Student: The target is a bacterial arginine repressor, possibly just one domain of it. The site is a mostly helical surface bordered by loops, and the binder is a 94-residue minibinder.

Target: MADLDDTRARRALIVELVRTRHIATQGDLRDLLRARGHDVTQATLSRDLAKLGARRVALPGGGTAYEVDGFTARTGEPAQLAAMAPLVLGIREGAAIVVIHTRPGAAQAVAALLDQVRLDSIIGSIAGDDTIFVVPERRVTPLALTRTLRRLLRLESA

Starting binder: NFLKDLSREQVKIFAKAYINYIIDQILNIRLQTEDDEIKEMADELFKIIDKLSELVEKLDDANEEEVEELKEKIMARYEELRSAFKAAKAKLNQ

This is the structural model for those sequences.
């Protein structure tokens, strides 16, 4: 007999915590929720995470974290990346990598959103202040990846 | 500044993405060193993250005039976070 408003508030807080803090375990998340006034059982938290579509994912550089996709389609977040198109100045392929140029200061945020799309065609990326180097998977050419990135950022007509 | 060109939803997406980036970078820094000074820098970064997160939450209920004021405050906290992170990284190189 859960309060509907309390359940909604708790799930919104889970989304915020997972997206703003590095949370590797349900125990850590439960402790954070308890500190914010939501004393939940393991079963309740597990149900909440399932309802939100939360998954444990591998991080670049090792380790894991929860990722939540609760307010958009489960197949990834290309809409969030596309929303950052005004910050992208250009995308060009090189011999081995693809380079994304952004407004100064925006590269890290754009690269983080790109990572959340979870493209199989990307091994990884590095972001400076205004530049992102993106490494294609072995079977993907830099040109093919450039076309994919332009499409995701809606910088070309399809 | 570039946040002025973004809608409130775009500002939210940007700020949350940057926070997630910094959180991931804090883990990476801690894996490279056990220095107490770096631990204190991480705690200060989380304080700025909490301030920035609070401002971002206020966007949901803000009217249009308040949104423009929040963009200025969000930009200031974003720059503070970026500057603090650069300082932390510079100490790793010393």
């Amino acid at each position: 007999m859960a309060d509907l408003d309390d359940t909604r508030a708790r799930r919104a807080l889970i989304v915020e915590l997972v997206r703003t803090r590095h949370i590797a375990t349900q125990g850590d998340l439960r402790d954070l929720l308890r500190a914010r006034g939501h004393d939940v059982t393991q079963a309740t938290l597990s149900r909440d995470l399932a309802k939100l579509g939360a998954r444990r994912v591998a991080l670049p550089g090792g380790g894991t974290a929860y990722e939540v996709d609760g307010f958009t389609a489960r197949t990834g977040e290309p809409a969030q990346l596309a929303a950052m198109a005004p910050l992208v100045l250009g995308i060009r392929e090189g011999a081995a990598i693809v380079v994304i140029h952004t407004r100064p200061g925006a590269a890290q945020a754009v690269a983080a959103l790109l990572d959340q799309v979870r493209l199989d065609s990307i091994i990884g990326s590095i972001a400076g202040d205004d530049t992102i180097f993106v490494v294609p998977e072995r079977r993907v050419t830099p040109l093919a990846l450039t076309r994919t990135l332009r499409r995701l950022l809606r910088l070309e007509s399809a | 500044n570039f946040l002025k060109d973004l809608s409130r939803e775009q500002v939210k997406i940007f700020a949350k993405a940057y926070i997630n980036y910094i959180i991931d970078q804090i883990l990476n820094i801690r894996l490279q060193t056990e220095d107490d000074e770096i631990k204190e820098m991480a705690d200060e970064l989380f304080k700025i993250i909490d301030k920035l997160s609070e401002l971002v939450e206020k966007l949901d209920d803000a009217n249009e005039e308040e949104v423009e004021e929040l963009k200025e405050k969000i930009m200031a906290r974003y720059e503070e976070l970026r500057s603090a992170f650069k300082a932390a990284k510079a100490k790793l190189n010393q």

Tutor: The structures and binding effects, however plausible, are computed rather than measured. Each step mutates the working design, the best binder so far.

Student: Binder Gln10 hydrogen-bonds to the target's Ala83 backbone and touches its Met84, while binder Ile13 meets target Gln80, Met84 and Leu113. Is Q10L/I13L predicted to bind more strongly?

Tutor: No, it appears to bind far more weakly, with no reliable placement. Leucine cannot make glutamine's hydrogen bond and branches differently from isoleucine, so either mutation could be responsible.

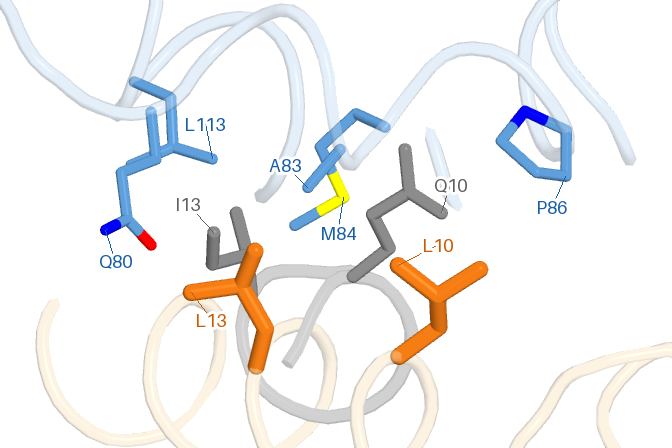
Q10L/I13L, with old side chains gray, new ones orange, and target residues including Ala83, Met84 and Leu113 blue. The close-ups each come from a single predicted structure, whose polar contacts are dashed; the text counts only contacts that most of the models share.

Student: Binder Leu27, in helix 1, has no lasting target contact. True or false: L27F binds about as well as the working design?

Tutor: True, as predicted, so it is not kept. Phenylalanine also finds no partner, which probably explains the tie, though binder Arg82 now touches target Gly105.

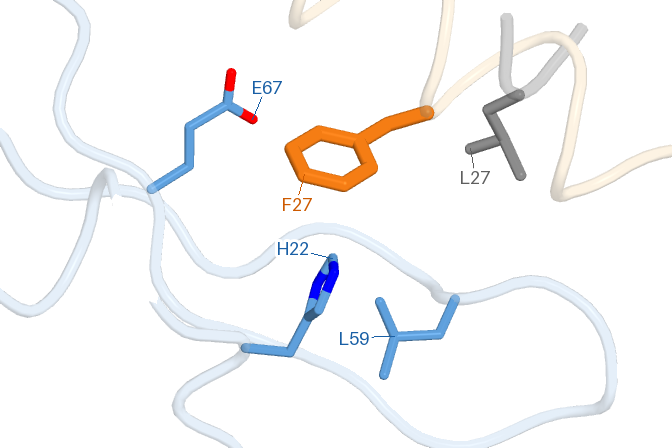
L27F, with target His22, Leu59 and Glu67.

Student: Binder Phe2, in the opening loop, rests against target Leu87 and Arg103. Could F2P give a tighter hold?

Tutor: No, the modelled hold stays similar. That packing goes, but backbone hydrogen bonds from binder Pro2 and Lys4 to target Arg103 may compensate.

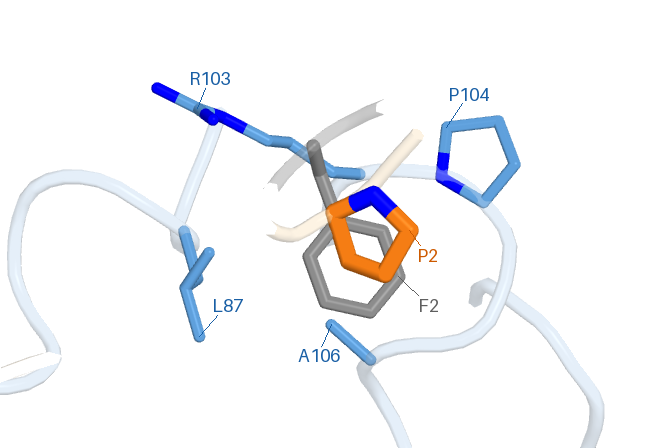
F2P, with target Leu87 and Arg103.

Student: In binder helix 1, Tyr21 touches target Gln108, while Ile23 has no stable partner. Does Y21N/I23L weaken or strengthen the grip?

Tutor: It weakens the predicted grip. Binder Asn21 meets target Ala112 instead, and binder Leu23 reaches target Gln26 and Gln42, outside the main site. Asparagine may be too short to reach Gln108, but neither mutation is isolated.

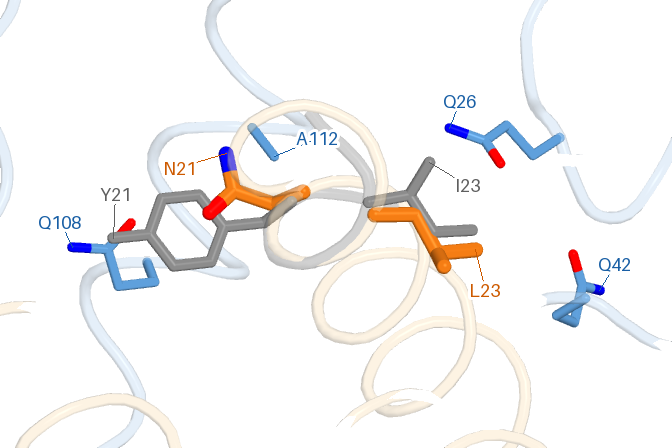
Y21N/I23L, with target Gln26, Gln42, Gln108 and Ala112.

Student: Binder Ile19 and Asp24, also in helix 1, make no consistent target contact. Is I19S/D24F predicted to bind more strongly?

Tutor: No, it looks far weaker, and no convincing complex forms. The contacts don't explain this; serine may destabilize the binder's own fold.

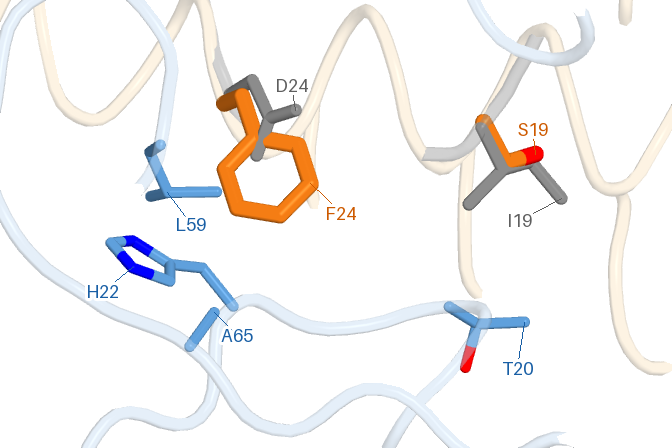
I19S/D24F overlaid on the earlier pose, with target Thr20, His22 and Leu59.

Student: Y21Q replaces the binder tyrosine lying against target Gln108. My claim is that binding stays about equal. True or false?

Tutor: True, in the prediction. The binder shifts: its Gln21 and Gln25 hydrogen-bond to target Gln108, its Gln21 touches target Ala112, and its Arg82 meets target Gly105. These gains may only offset losing the ring.

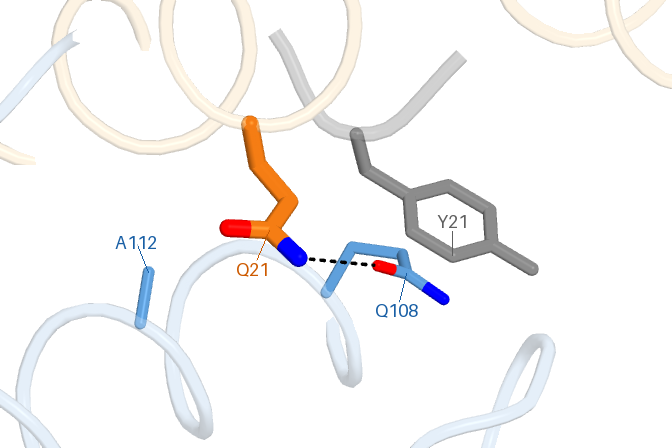
Y21Q, with target Gln108 and Ala112.

Student: Could F2Y, adding a hydroxyl to the binder ring against target Leu87 and Arg103, tighten the hold?

Tutor: No, the expected hold is similar. Tyrosine keeps both contacts and hydrogen-bonds to the target's Pro104 backbone, perhaps gaining little because that bond replaces one to water.

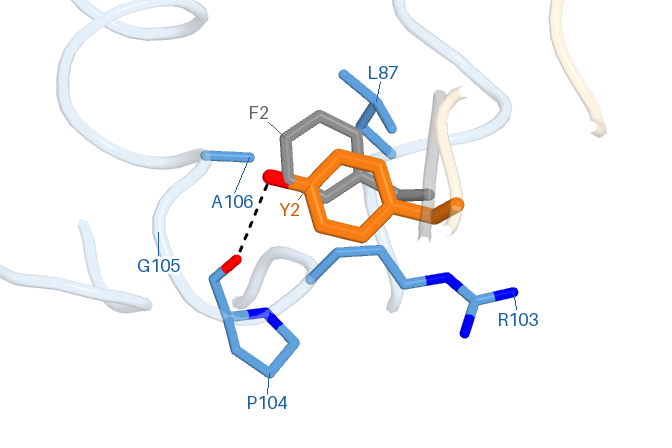
F2Y, with target Leu87, Arg103 and Pro104.

Student: Binder loop residue Leu6 lies against target Pro86 and Leu87, while binder Asp24 has no regular partner. Does L6D/D24E weaken or strengthen the grip?

Tutor: It greatly weakens the computed grip, leaving no trustworthy pose. A charge against that nonpolar patch is the likely cause, although D24E may contribute.

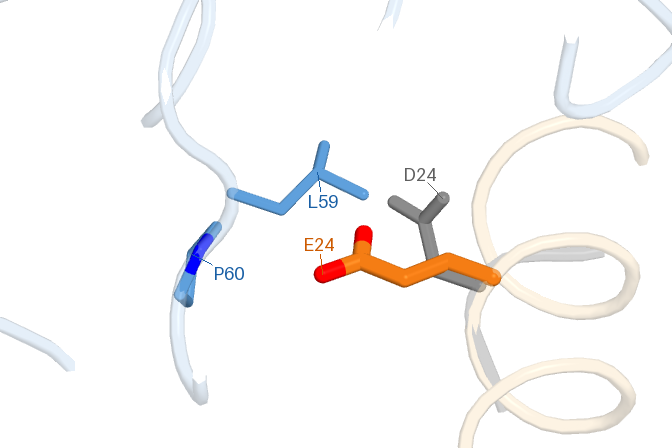
D24E overlaid on the earlier pose, with target Leu59 and Pro60.

Student: F2L removes the binder's aromatic ring from target Leu87 and Arg103. Is it predicted to bind more strongly?

Tutor: Yes, it appears to, and it becomes the working design. Leucine keeps both partners, and binder Gln10 gains packing against target Ala83. A branched nonpolar side chain may fit here better than an aromatic ring or proline.

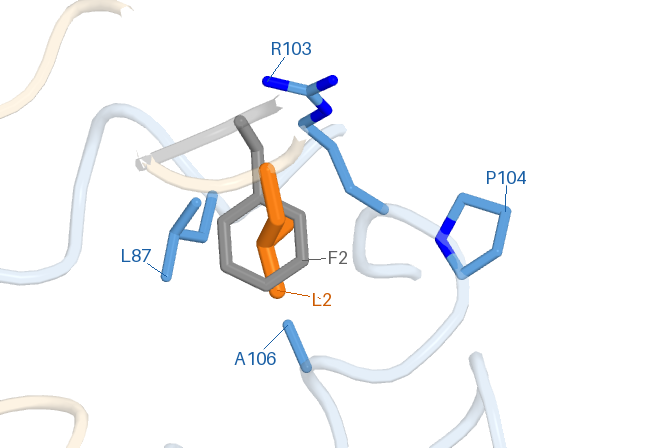
F2L, with target Leu87 and Arg103.

Student: Binder Glu57, in helix 2, has no steady partner, and binder Arg82, in helix 3, salt-bridges to target Asp129. True or false: E57D/R82K binds about equally?

Tutor: False; it is predicted to bind worse. Lysine keeps the bridge, and binder Asp57 adds others to target Arg30 and Arg34, so the contacts don't explain the loss.

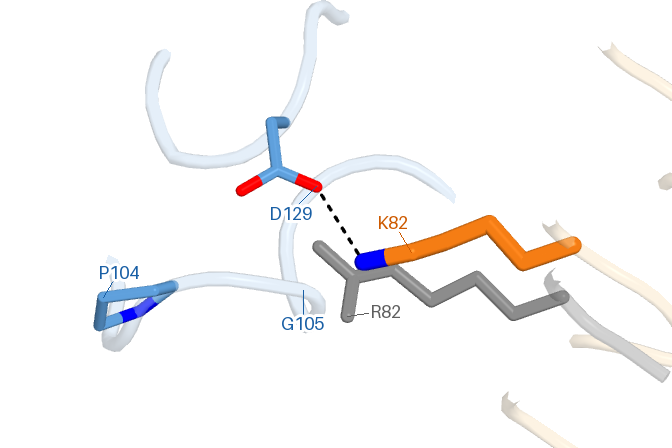
R82K, with target Pro104, Gly105 and Asp129.

Student: Binder Ala17, in helix 1, sits against target Ala109 and Leu113. Could A17E give a tighter hold?

Tutor: No, the modelled hold is looser. Glutamate retains both contacts and hydrogen-bonds to target Gln116, but the binder moves. This nonpolar spot probably suits a small, uncharged residue.

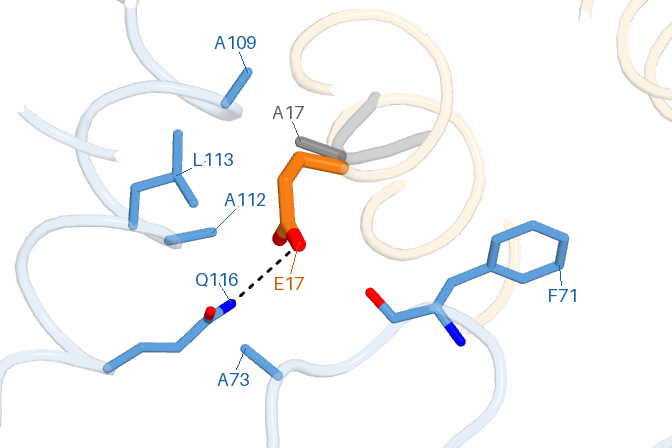
A17E, with target Ala109, Leu113 and Gln116.

Student: Binder Lys16 has no persistent contact, and binder Tyr21 touches target Gln108. Does K16R/Y21R weaken or strengthen the grip?

Tutor: It strengthens the predicted grip, and both mutations are kept. In a shifted pose, binder Arg21 hydrogen-bonds to target Gln108, lies along the target's Ala111 and Ala112, and salt-bridges to its Asp115. Binder Arg16 finds no partner. Reach and charge at position 21 plausibly help, though the pair's effects cannot be separated.

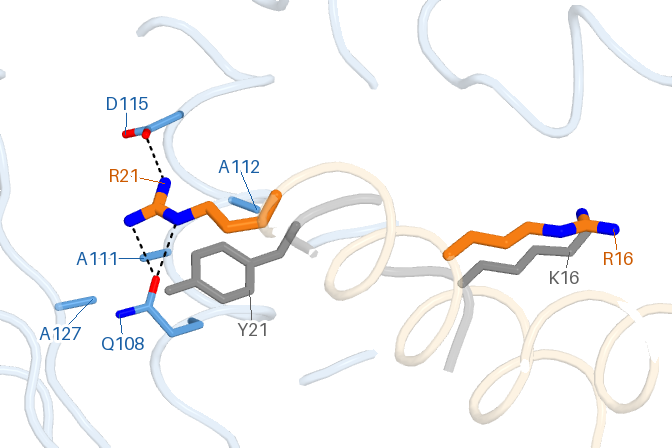
K16R/Y21R, with target Gln108, Ala111, Ala112 and Asp115.

Student: Binder Leu6 now touches target Pro86, and binder Ala17 still meets target Ala109 and Leu113. Is L6I/A17M predicted to bind more strongly?

Tutor: No, it appears far weaker. Those contacts persist and methionine adds target Ala112, but the pose changes. Bulk at position 17 may displace the helix, as with glutamate, though L6I could also matter.

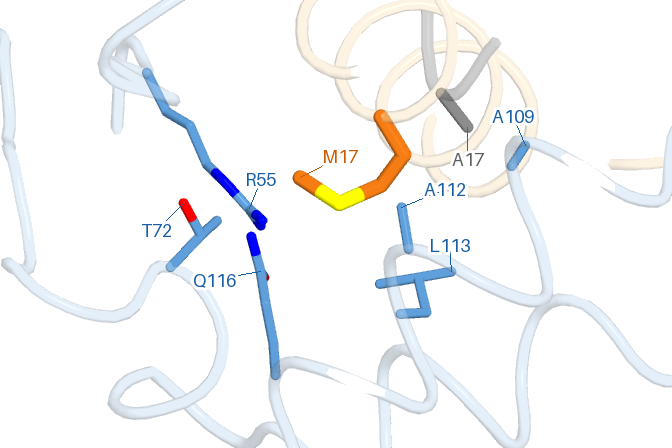
A17M, with target Ala109, Ala112 and Leu113.

Student: Binder Asp24 still lacks a stable target contact. True or false: D24Y leaves binding about equal?

Tutor: False; computed binding is worse. Tyrosine reaches target Glu16, outside the main site, and the binder shifts, perhaps into a poorer fit.

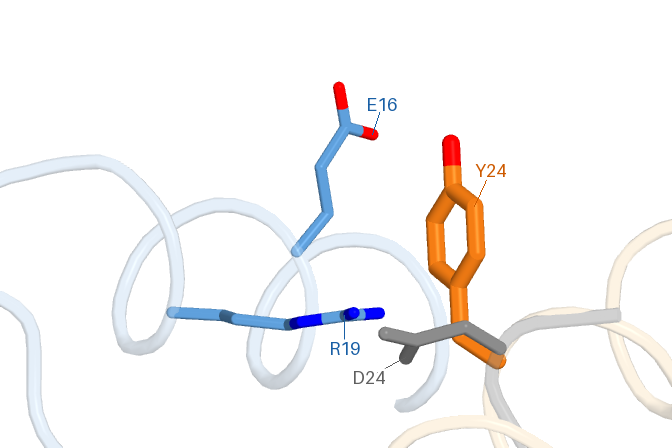
D24Y, with target Glu16 and Arg19.

Student: Binder Phe14, in helix 1, nestles among target Met84, Leu87, Ala106 and Ala109. Could F14K tighten the hold?

Tutor: No, the predicted hold is far looser, with no dependable placement. Burying a charge in that hydrophobic pocket is probably too costly.

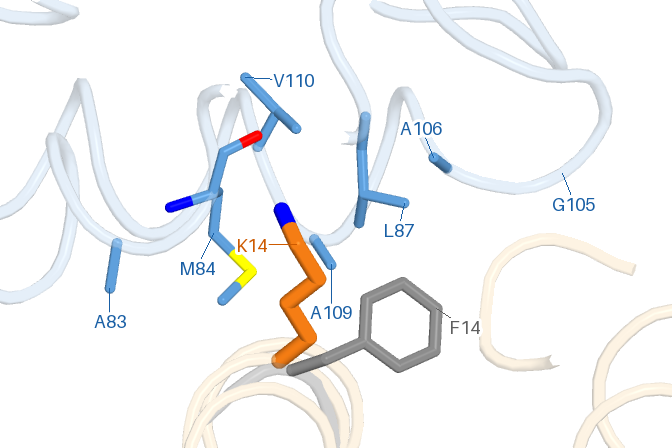
F14K overlaid on the earlier pose, with target Met84, Leu87, Ala106 and Ala109.

Student: Binder loop residue Ser7 has no lasting partner. Binder Tyr78, in helix 3, touches target Gly105 and hydrogen-bonds to its backbone. Does S7N/Y78H weaken or strengthen the grip?

Tutor: It strengthens the modelled grip, and both join the working design. Histidine keeps both interactions, while asparagine stays unengaged. The binder shifts: its Tyr18 gains target Ala109, its Arg82 gains target Pro104, and its Gln10 loses target Met84. The smaller ring may allow closer seating, but S7N could contribute.

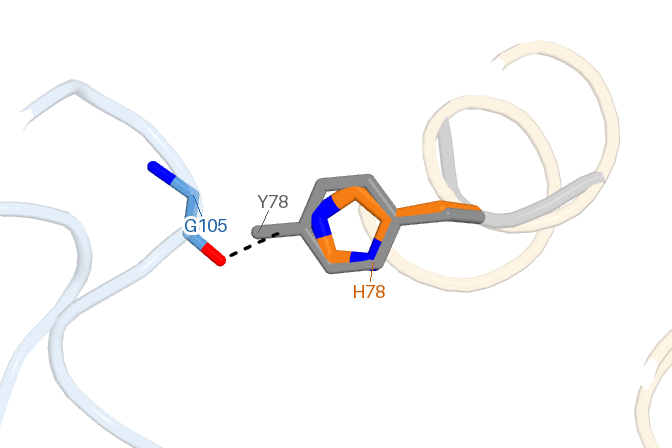
Y78H, with target Gly105.

Student: Binder Phe14 contacts target Met84, Leu87, Ala106 and Ala109, while binder Asp43, in helix 2, has no steady partner. Is F14L/D43M predicted to bind more strongly?

Tutor: No, it appears weaker. Leucine misses target Ala106, methionine finds no partner, and the shifted binder loses the contacts its Tyr18 and Arg82 just gained. Leucine probably underfills the pocket, though D43M may share the blame.

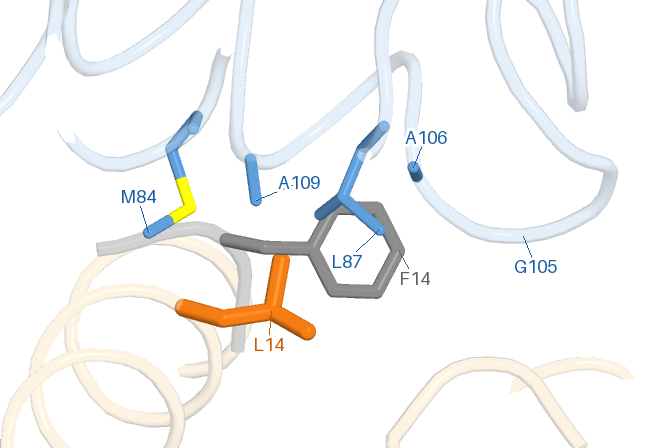
F14L, with target Met84, Leu87, Ala106 and Ala109.

Student: Which design comes out best overall?

Tutor: The one carrying F2L/S7N/K16R/Y21R/Y78H, predicted to bind far better than the start.

Final binder: NLLKDLNREQVKIFARAYINRIIDQILNIRLQTEDDEIKEMADELFKIIDKLSELVEKLDDANEEEVEELKEKIMARHEELRSAFKAAKAKLNQ

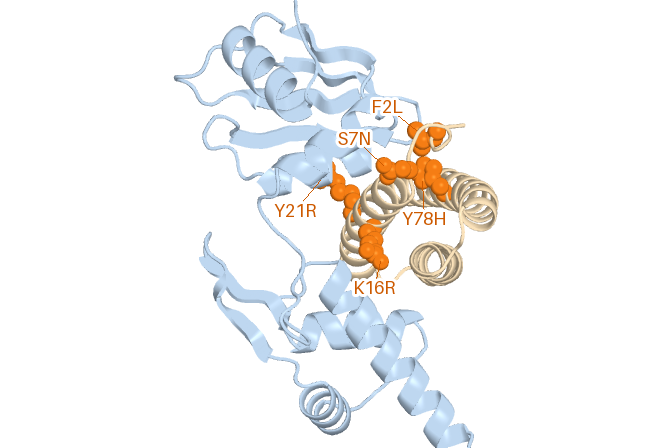
The final complex, with the target pale blue, the binder pale orange, and side chains changed by F2L/S7N/K16R/Y21R/Y78H as orange spheres.

Student: What does this target want from a binder?

Tutor: The predictions favor a nonpolar center: the binder's Ile13, large Phe14 and small Ala17 covering target Met84, Leu87, Ala106, Ala109 and Leu113. Binder Leu2 and Leu6 extend that cover around target Leu87.

At the rim, they favor polar side chains of suitable reach. Binder Gln10 and His78 bond to the target backbone at Ala83 and Gly105, binder Arg21 spans target Gln108 and Asp115, and binder Arg82 and Lys86 pair with target Asp129.

They disfavor charge in the nonpolar patch, bulk at binder position 17 and replacing binder Asp24, though some of that evidence comes from paired mutations. Extra contacts alone, especially outside the main site, do not ensure better predicted binding.